# Binder substitutions against a head-tail connector protein

The target was a head-tail connector protein from an uncultured Alistipes species.

Target sequence: MMETPTPAFVTLTQLKRQCNVDYDDDDETLLAMGAAAEDTVIRMTNRPVAELVEAGDGRLPASLAQAVLILAGGFYAKREPDATLADVEWLIRPWQAI

Starting minibinder sequence: SIEEEVRKLAEEAWNFIMDLVKKGATEDDLKEVEDFVKDKFSPMQVSVILGFFMALVKLPLTEGQLEDLFEAMYEDLLIIKRKE

Predicted complex (target, then binder):
């Protein structure tokens, strides 16, 4: 039974590609950081996830998925501590509720 | 097809943006990007395009990430077009 949080929309393959990781040792860390990034980005939209999925035609809108991957990469890379919500805010903005 | 039409417009927008970025574009060039795309795309599509422009300006991105960002922009522009 898996106890590590996993993202609902972005995949481990996408996370590994984003973080330039080609080995398996950090899989659980990447998944946990992806899940945290997803939660953060979705909460920033101030919209129910079901509305976002409907707007994305059954998937998270691709700009939001990219925001998740970029933010997760910042969480993973210790030498880039300023990969922040401000860095991805513009990708989220079209999908935010007023 | 709608897919081919949207992709062609997305490529035009992307090529314009990438030319600016290669020349050292900053956040101050947002209006120029908006002016280029506003007659070709809906307001929500324009907002999406401007979001990708800002990501390209603010972030050091690899070639693989650039390819992924274009496909993400195209996908969102297409979905928006189909719903409008």
């Amino acid at each position: 039974m898996m106890e590590t949080p996993t993202p609902a929309f972005v995949t481990l393959t996408q996370l590994k590609r984003q973080c330039n990781v080609d080995y398996d040792d950090d899989d659980e860390t990447l998944l946990a950081m992806g899940a945290a990034a997803e939660d953060t980005v979705i909460r920033m939209t101030n919209r129910p996830v079901a509305e976002l999925v409907e707007a994305g035609d059954g998937r998270l809108p691709a700009s939001l998925a990219q925001a998740v991957l970029i933010l997760a990469g910042g969480f993973y890379a210790k030498r880039e501590p300023d990969a922040t919500l401000a860095d991805v805010e513009w990708l989220i903005r079209p999908w935010q509720a007023i | 097809s709608i897919e081919e039409e949207v992709r062609k417009l997305a490529e035009e927008a992307w090529n314009f943006i990438m030319d600016l970025v290669k020349k050292g574009a900053t956040e101050d060039d947002l209006k120029e990007v908006e002016d280029f795309v506003k007659d070709k795309f809906s307001p929500m599509q324009v907002s999406v395009i401007l979001g990708f422009f800002m990501a390209l300006v603010k972030l050091p991105l690899t070639e693989g990430q650039l390819e992924d960002l274009f496909e993400a922009m195209y996908e969102d522009l297409l979905i928006i077009k189909r719903k409008e």

All structures and outcomes described here were computed, and none was measured experimentally.

## Helix 4 and the loop before it

With Met54Ile, Ala55Val and Asp76His, the binder was predicted to bind worse than the starting baseline. No reliable pose emerged. Binder Met54 and Ala55 had rested on target Trp90 and Leu91, respectively. Binder Asp76 had packed against target Pro61, Ala62 and Trp95, hydrogen bonding to Ser63 and the backbone of Ala62 and Ser63. Histidine would probably suit those backbone amides less well than a carboxylate, though its effect was not isolated.

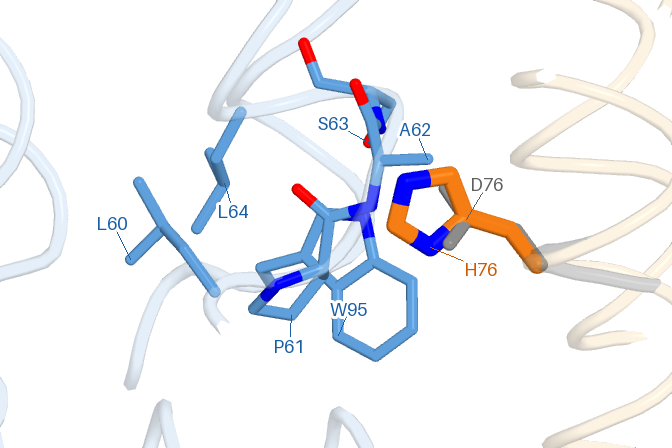
Asp76His overlaid on the earlier pose near target Pro61, Ala62, Ser63 and Trp95, with the old side chain gray, the new one orange and target residues blue. Each close-up shows one of several predicted models, with close polar atoms joined by dashes; a bond that most other predictions lack is treated as absent in the text.

In the Lys58Asn, Leu61Phe and Asp68Asn variant, modelled binding was about as strong as in the baseline, which stayed in place. Binder Phe61 reached target Ile70, while Asn68 gave up the salt bridge to target Arg17, so gain and loss may have cancelled. Binder position 58 remained only loosely in touch with target Asp87.

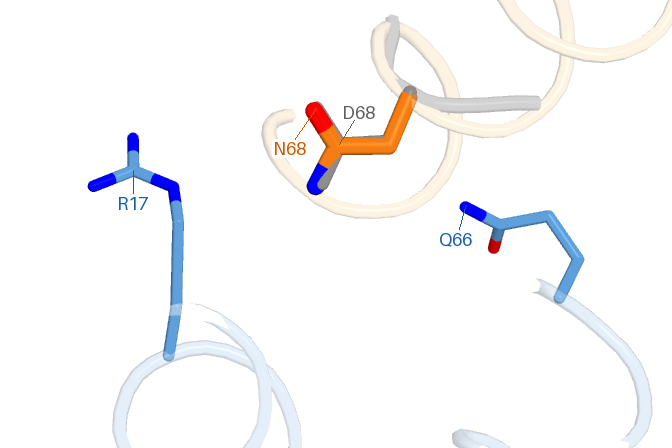
Asp68Asn beside target Arg17 and Gln66.

Introducing Ala55Pro, Leu59Ile and Leu61Phe raised the predicted affinity, and this variant became the baseline. In the binder's loop, Phe61 took over target Ile70 from position 59, where isoleucine kept the contact with target Asp87. Binder Pro55 still packed on target Leu91, and Gln65 gained a hydrogen bond to the backbone of target Gln18. The larger aromatic plausibly covered Ile70 well, but Leu61Phe had also been part of the preceding tie, so the credit belonged to the combination.

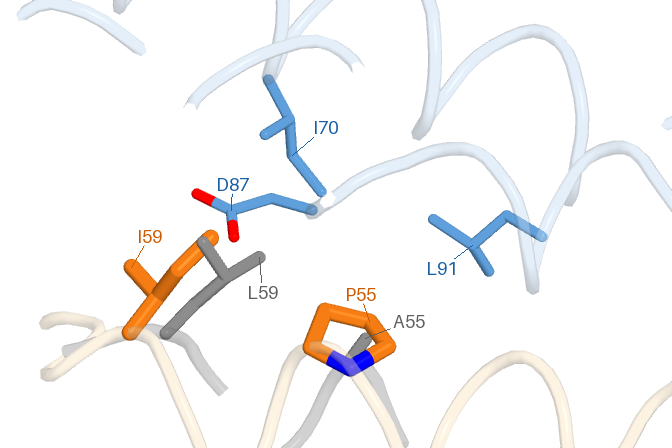
Leu59Ile and Ala55Pro with target Ile70, Asp87 and Leu91.

When the binder took on Gln65Arg, Leu69Trp and Asp76Met, its predicted engagement was severely impaired, and it could not be placed dependably. Methionine could not reproduce the hydrogen bonds of binder Asp76. The other substitutions put larger side chains where the binder had met target Gln18 and Gln66, and may have added crowding.

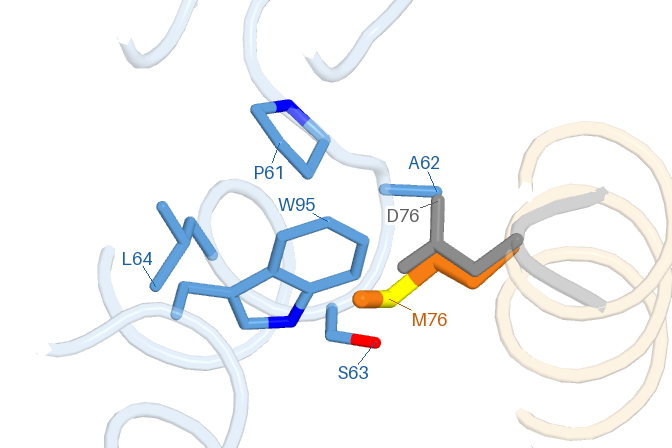
Asp76Met overlaid on the earlier pose near target Pro61, Ala62, Ser63 and Trp95.

The Trp14Phe, Met54Leu, Ile59Lys and Phe61Lys variant showed a loss of predicted affinity, and its pose was uncertain. Lysines replaced the binder loop residues that had packed on target Asp87 and Ile70, and a charge was probably a poor partner for the isoleucine. Binder Trp14 had made no consistent target contact, while Met54 had lain on target Trp90.

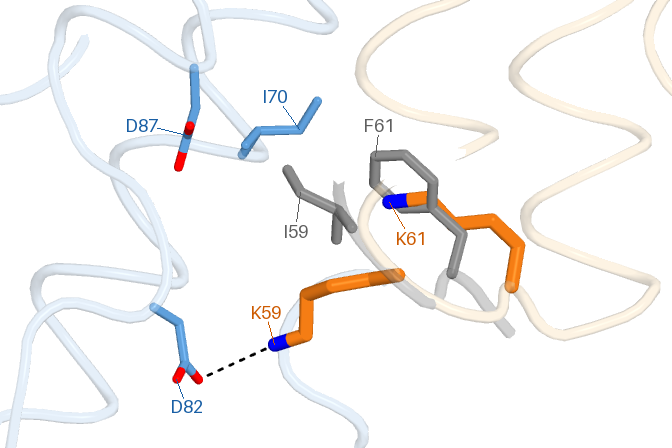
Ile59Lys and Phe61Lys near target Ile70, Asp82 and Asp87.

## Helix 3 and the surrounding scaffold

The effect of Ile17Met, Val48Ile and Lys58Asn was a large improvement in computed binding, and all were carried forward. Binder Ile48 kept valine's contacts with target Pro94 and Trp95, perhaps filling that hydrophobic patch better with its extra carbon, and binder Met44 now reached Pro94 too. Binder Asn58 packed against and hydrogen bonded to target Asp87, which the lysine had only grazed, although Ile59 lost its contact there. Binder Met17 stayed off the interface.

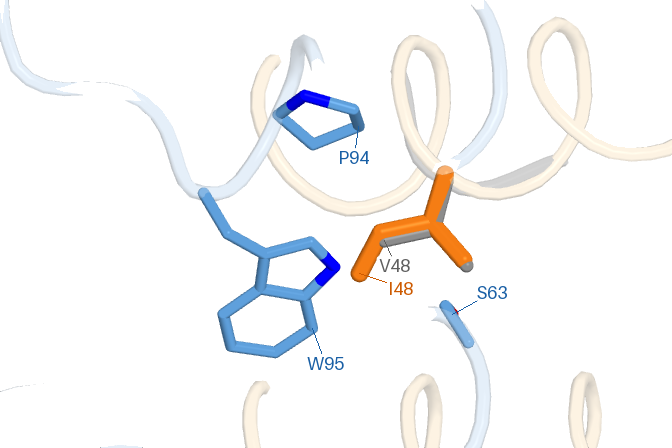
Val48Ile beside target Ser63, Pro94 and Trp95.

With Glu27Lys, Asp68Asn, Phe70Lys and Leu77Ala, the binder was expected to bind better, and the baseline moved to this variant. The contacts did not explain why. Binder positions 27, 70 and 77 had no persistent target contact before or after, and Asn68 lost the salt bridge to target Arg17. Binder Ile59 returned to target Asp87, and Lys83 exchanged a backbone hydrogen bond with target Ala55 for packing.

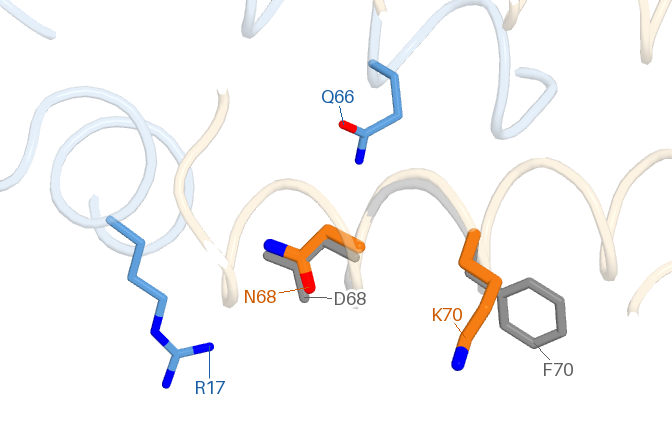
Asp68Asn and Phe70Lys, with target Arg17 and Gln66.

In the Ser47Val, Phe52His and Lys83Tyr variant, predicted binding was far weaker than in the baseline. Binder Val47 still met target Pro94, but His52 kept target Leu91 without Ser63, and Tyr83 lost the hydrogen bond to the backbone of target Glu54. Binder Met44 and Ile48 also came away from target Trp95. A more polar ring at 52 may have loosened this hydrophobic cluster, and new packing along helix 4 did not compensate.

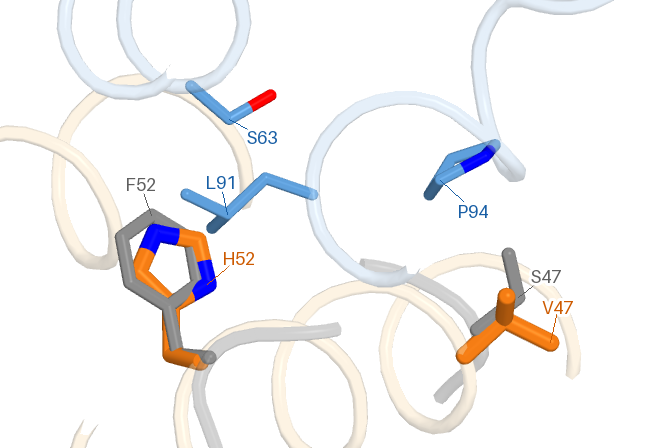
Phe52His and Ser47Val with target Ser63, Leu91 and Pro94.

## The Asp76 site and the flanking contacts

Introducing Ile59Leu, Phe61Tyr, Asp76Ser and Lys83Arg sharply lowered the predicted affinity and left no trustworthy pose. The changes at binder positions 59, 61 and 83 were chemically conservative, which made Asp76Ser the likeliest cause. Serine, shorter and neutral, would struggle to satisfy the backbone of target Ala62 and Ser63 as the carboxylate had.

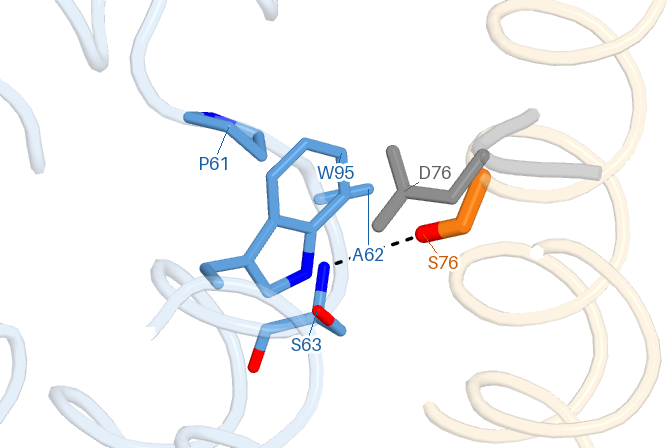
Asp76Ser near target Pro61, Ala62, Ser63 and Trp95.

When the binder took on Met44Ile, Met54Ile and Glu75Lys, its modelled engagement was roughly preserved, and the baseline was retained. Binder Ile54 packed on target Trp90 as methionine had. Binder Ile44 lost target Pro94 and Trp95, and Lys75 lost the salt bridge to target Arg59. Those contacts thus appeared dispensable here, perhaps offset by binder Gln65 packing on target Gln18 and Lys83 bonding to the backbone of target Ala55.

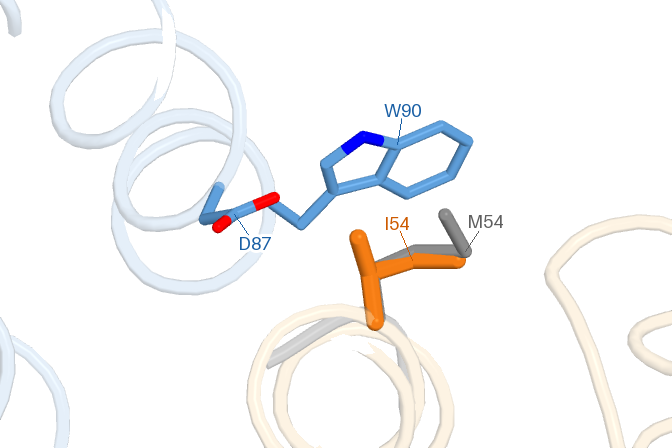
Met54Ile beside target Asp87 and Trp90.

The Pro55Val, Asn58Lys and Ile79Lys variant gave a large loss of predicted affinity. Binder Val55 still touched target Leu91, Lys58 formed a salt bridge with target Asp87, and Lys79 added a backbone hydrogen bond to target Gly56 while keeping its packing. Only the contact between binder Leu30 and target Trp90 vanished elsewhere, so the contacts explained the result poorly. The flexible lysines may have gained little from exposed polar interactions.

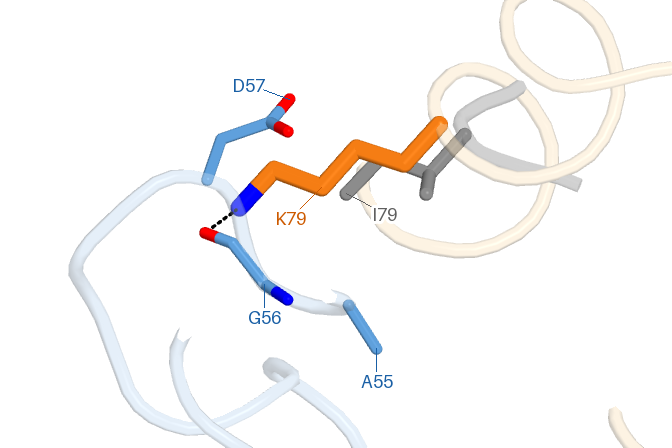
Ile79Lys near target Ala55, Gly56 and Asp57.

The effect of Ile59Arg, Glu75Trp and Ile79Asn was a steep drop in computed binding. Binder Arg59 packed on target Asp87 without forming a salt bridge, and neighbouring Asn58 lost its hydrogen bond. Binder Trp75 and Asn79 both disengaged from the target's Gly56 to Ala62 stretch. Since the salt bridge from binder Glu75 had seemed expendable, the lost packing at 79 and the disturbance at target Asp87 were the stronger suspects.

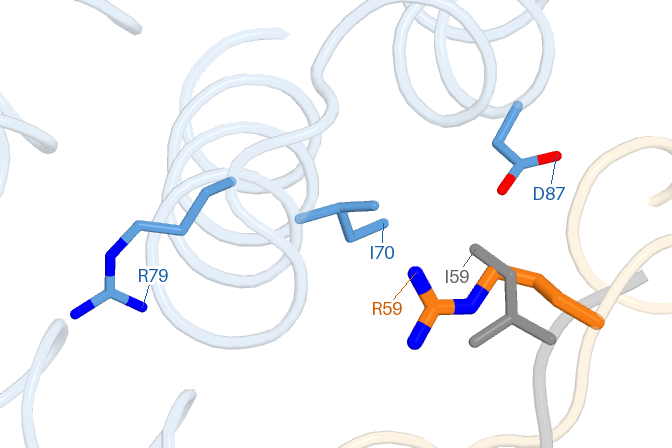
Ile59Arg near target Ile70, Arg79 and Asp87.

## The Pro94 and Trp95 patch and its neighbours

With Ser47Ala, Ile48Val, Pro55Val and Asn68Asp, the binder was predicted to bind much worse. The helix 3 replacements kept their target partners, and binder Asp68 restored the salt bridge to target Arg17. However, binder Asn58 lost its hydrogen bond to target Asp87, and Leu30 left target Trp90. That last loss had also accompanied Pro55Val earlier, suggesting that the proline helped set the local packing.

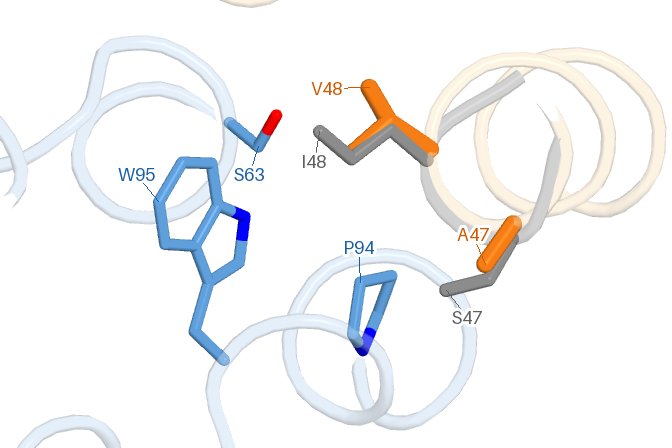
Ile48Val and Ser47Ala with target Ser63, Pro94 and Trp95.

In the Ile48Met, Phe61Val and Lys83Pro variant, expected binding was far weaker, with no well-defined pose. Valine probably could not reach target Ile70 as binder Phe61 had, and proline had no amine to offer the backbone of target Glu54. The binder's packing on target Pro94 and Trp95 was altered at the same time, so no single cause could be assigned.

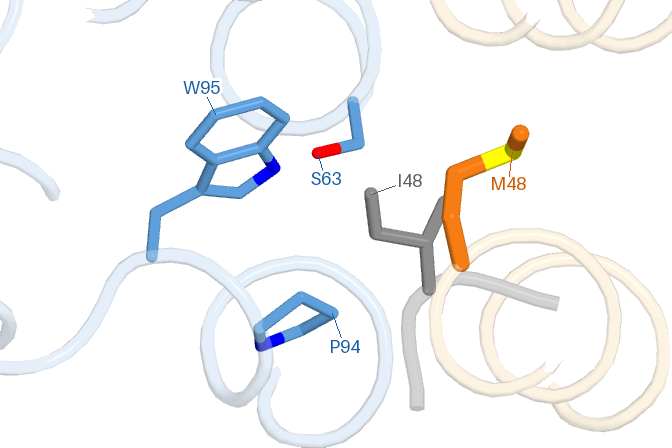
Ile48Met near target Ser63, Pro94 and Trp95.

Introducing Leu50Met, Glu75Asp and Asp76Trp greatly reduced the predicted affinity, and the complex could not be modelled with confidence. Binder Leu50 had only brushed target Trp90, and Glu75 had tolerated change before. The bulky indole at binder position 76, replacing the carboxylate against target Ala62 and Ser63, was the most plausible cause.

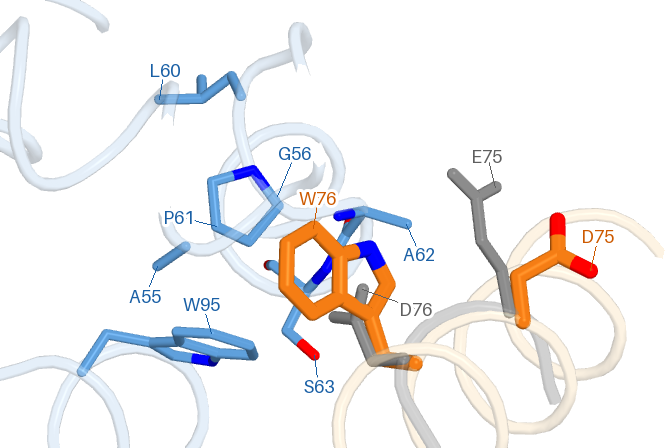
Asp76Trp and Glu75Asp overlaid on the earlier pose near target Gly56, Pro61, Ala62, Ser63 and Trp95.

When the binder took on Ile48Met, Phe61Leu and Glu75Arg, its computed engagement was badly impaired. Binder Met48 only skimmed target Pro94 and Trp95, and Leu61 no longer held target Ile70. Binder Arg75 bonded to the backbone of target Gly56 but brought positive charge close to target Arg59. Because Lys75 had been tolerated, the weakened hydrophobic contacts may have mattered more than the charge.

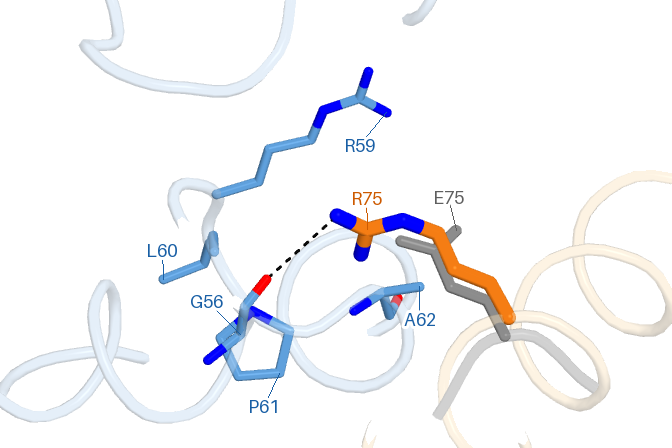
Glu75Arg among target Gly56, Arg59, Pro61 and Ala62.

The Ile48Leu, Leu69Val and Asp76Glu variant showed a large predicted affinity loss and no credible pose. Glutamate kept the charge of binder Asp76, but its extra methylene may have misplaced the carboxylate at target Ala62 and Ser63. The binder side chains facing target Trp95 and Gln66 also changed at 48 and 69, so that explanation remained an inference.

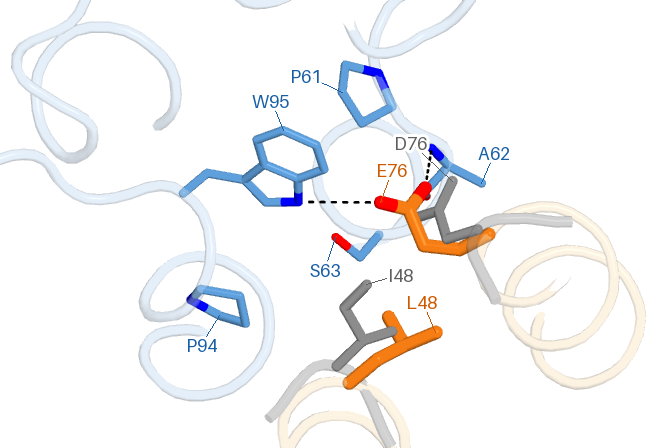
Asp76Glu and Ile48Leu near target Ala62, Ser63, Pro94 and Trp95.

The effect of Ile48Val, Asn58Lys and Asn68Asp, all returns to starting residues, was a large fall in modelled binding. Binder Val48 still met target Pro94 and Trp95, but Met44 slipped off Pro94, and Lys58 packed on target Asp87 without the hydrogen bond. Recovering the salt bridge between binder Asp68 and target Arg17 did not make up for this, which supported the value of Ile48 and Asn58 as a pair.

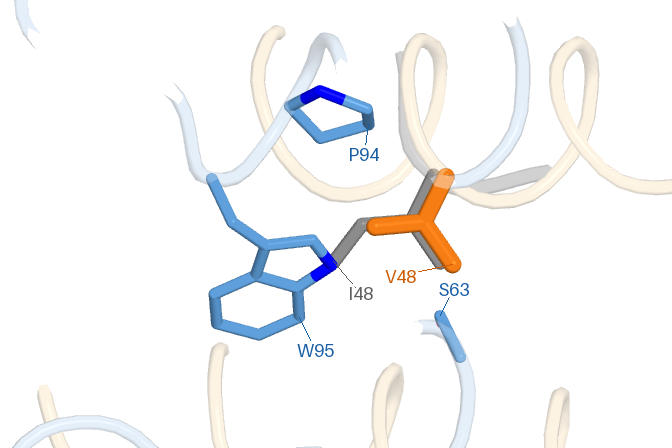
Ile48Val beside target Ser63, Pro94 and Trp95.

With Ile48Leu, Ile80Met and Lys83Arg, the binder was expected to bind far worse. Binder Met80 stayed on target Trp95, and Arg83 added salt bridges to target Glu54 and Asp57. Yet binder Leu48 made only glancing contact with target Pro94 and Trp95, and Met44 lost Pro94. Leucine and isoleucine are isomers, so the weaker packing pointed to shape rather than size.

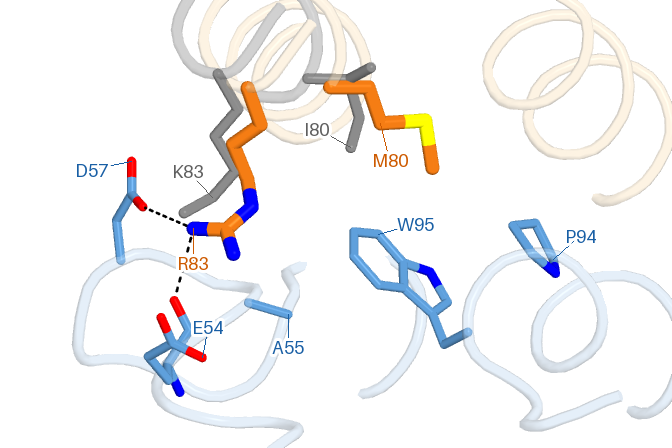
Lys83Arg and Ile80Met with target Glu54, Ala55, Asp57, Pro94 and Trp95.

## The interface as a whole

The best design carried Ile17Met, Glu27Lys, Val48Ile, Ala55Pro, Lys58Asn, Leu59Ile, Leu61Phe, Asp68Asn, Phe70Lys and Leu77Ala. It was predicted to bind far better than the starting design, with a confidently modelled interface.

Final binder sequence: SIEEEVRKLAEEAWNFMMDLVKKGATKDDLKEVEDFVKDKFSPMQVSIILGFFMPLVNIPFTEGQLENLKEAMYEDALIIKRKE

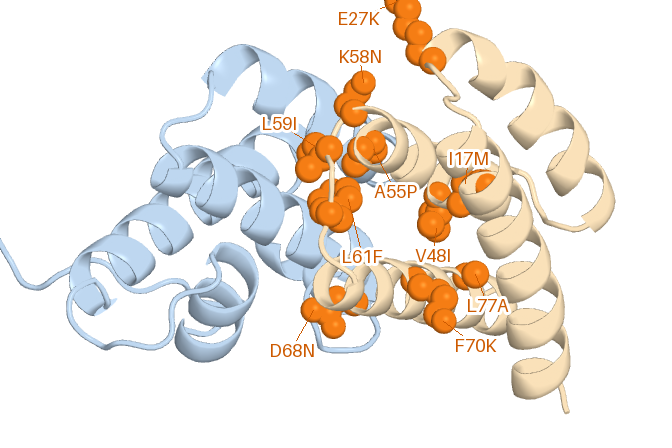
The final complex, with the target pale blue, the binder pale orange and side chains that differ from the start as orange spheres.

Substitutions always came in groups, so preferences at single positions were inferred. The predictions most consistently favored aspartate at binder position 76, hydrogen bonded to target Ala62 and Ser63. Every variant that replaced it, whether with histidine, methionine, serine, tryptophan or glutamate, lost a reliable pose.

They also favored closely fitting hydrophobic side chains: binder Ile48 on target Pro94 and Trp95, Phe52 and Pro55 on target Leu91, Phe61 on target Ile70, and Ile79 on the target's Gly56 and Asp57 loop. Target Asp87 was best served by binder Asn58, with Ile59 alongside, and the backbone of target Glu54 by binder Lys83. Binder positions 44, 54 and 75 allowed some latitude.

The predictions argued against valine, leucine or methionine at binder position 48, smaller side chains at 61, and positive charges at 58, 59 or 79. Above all, they did not reward giving up fitted packing for peripheral salt bridges, such as those to target Arg17, Glu54 and Asp57.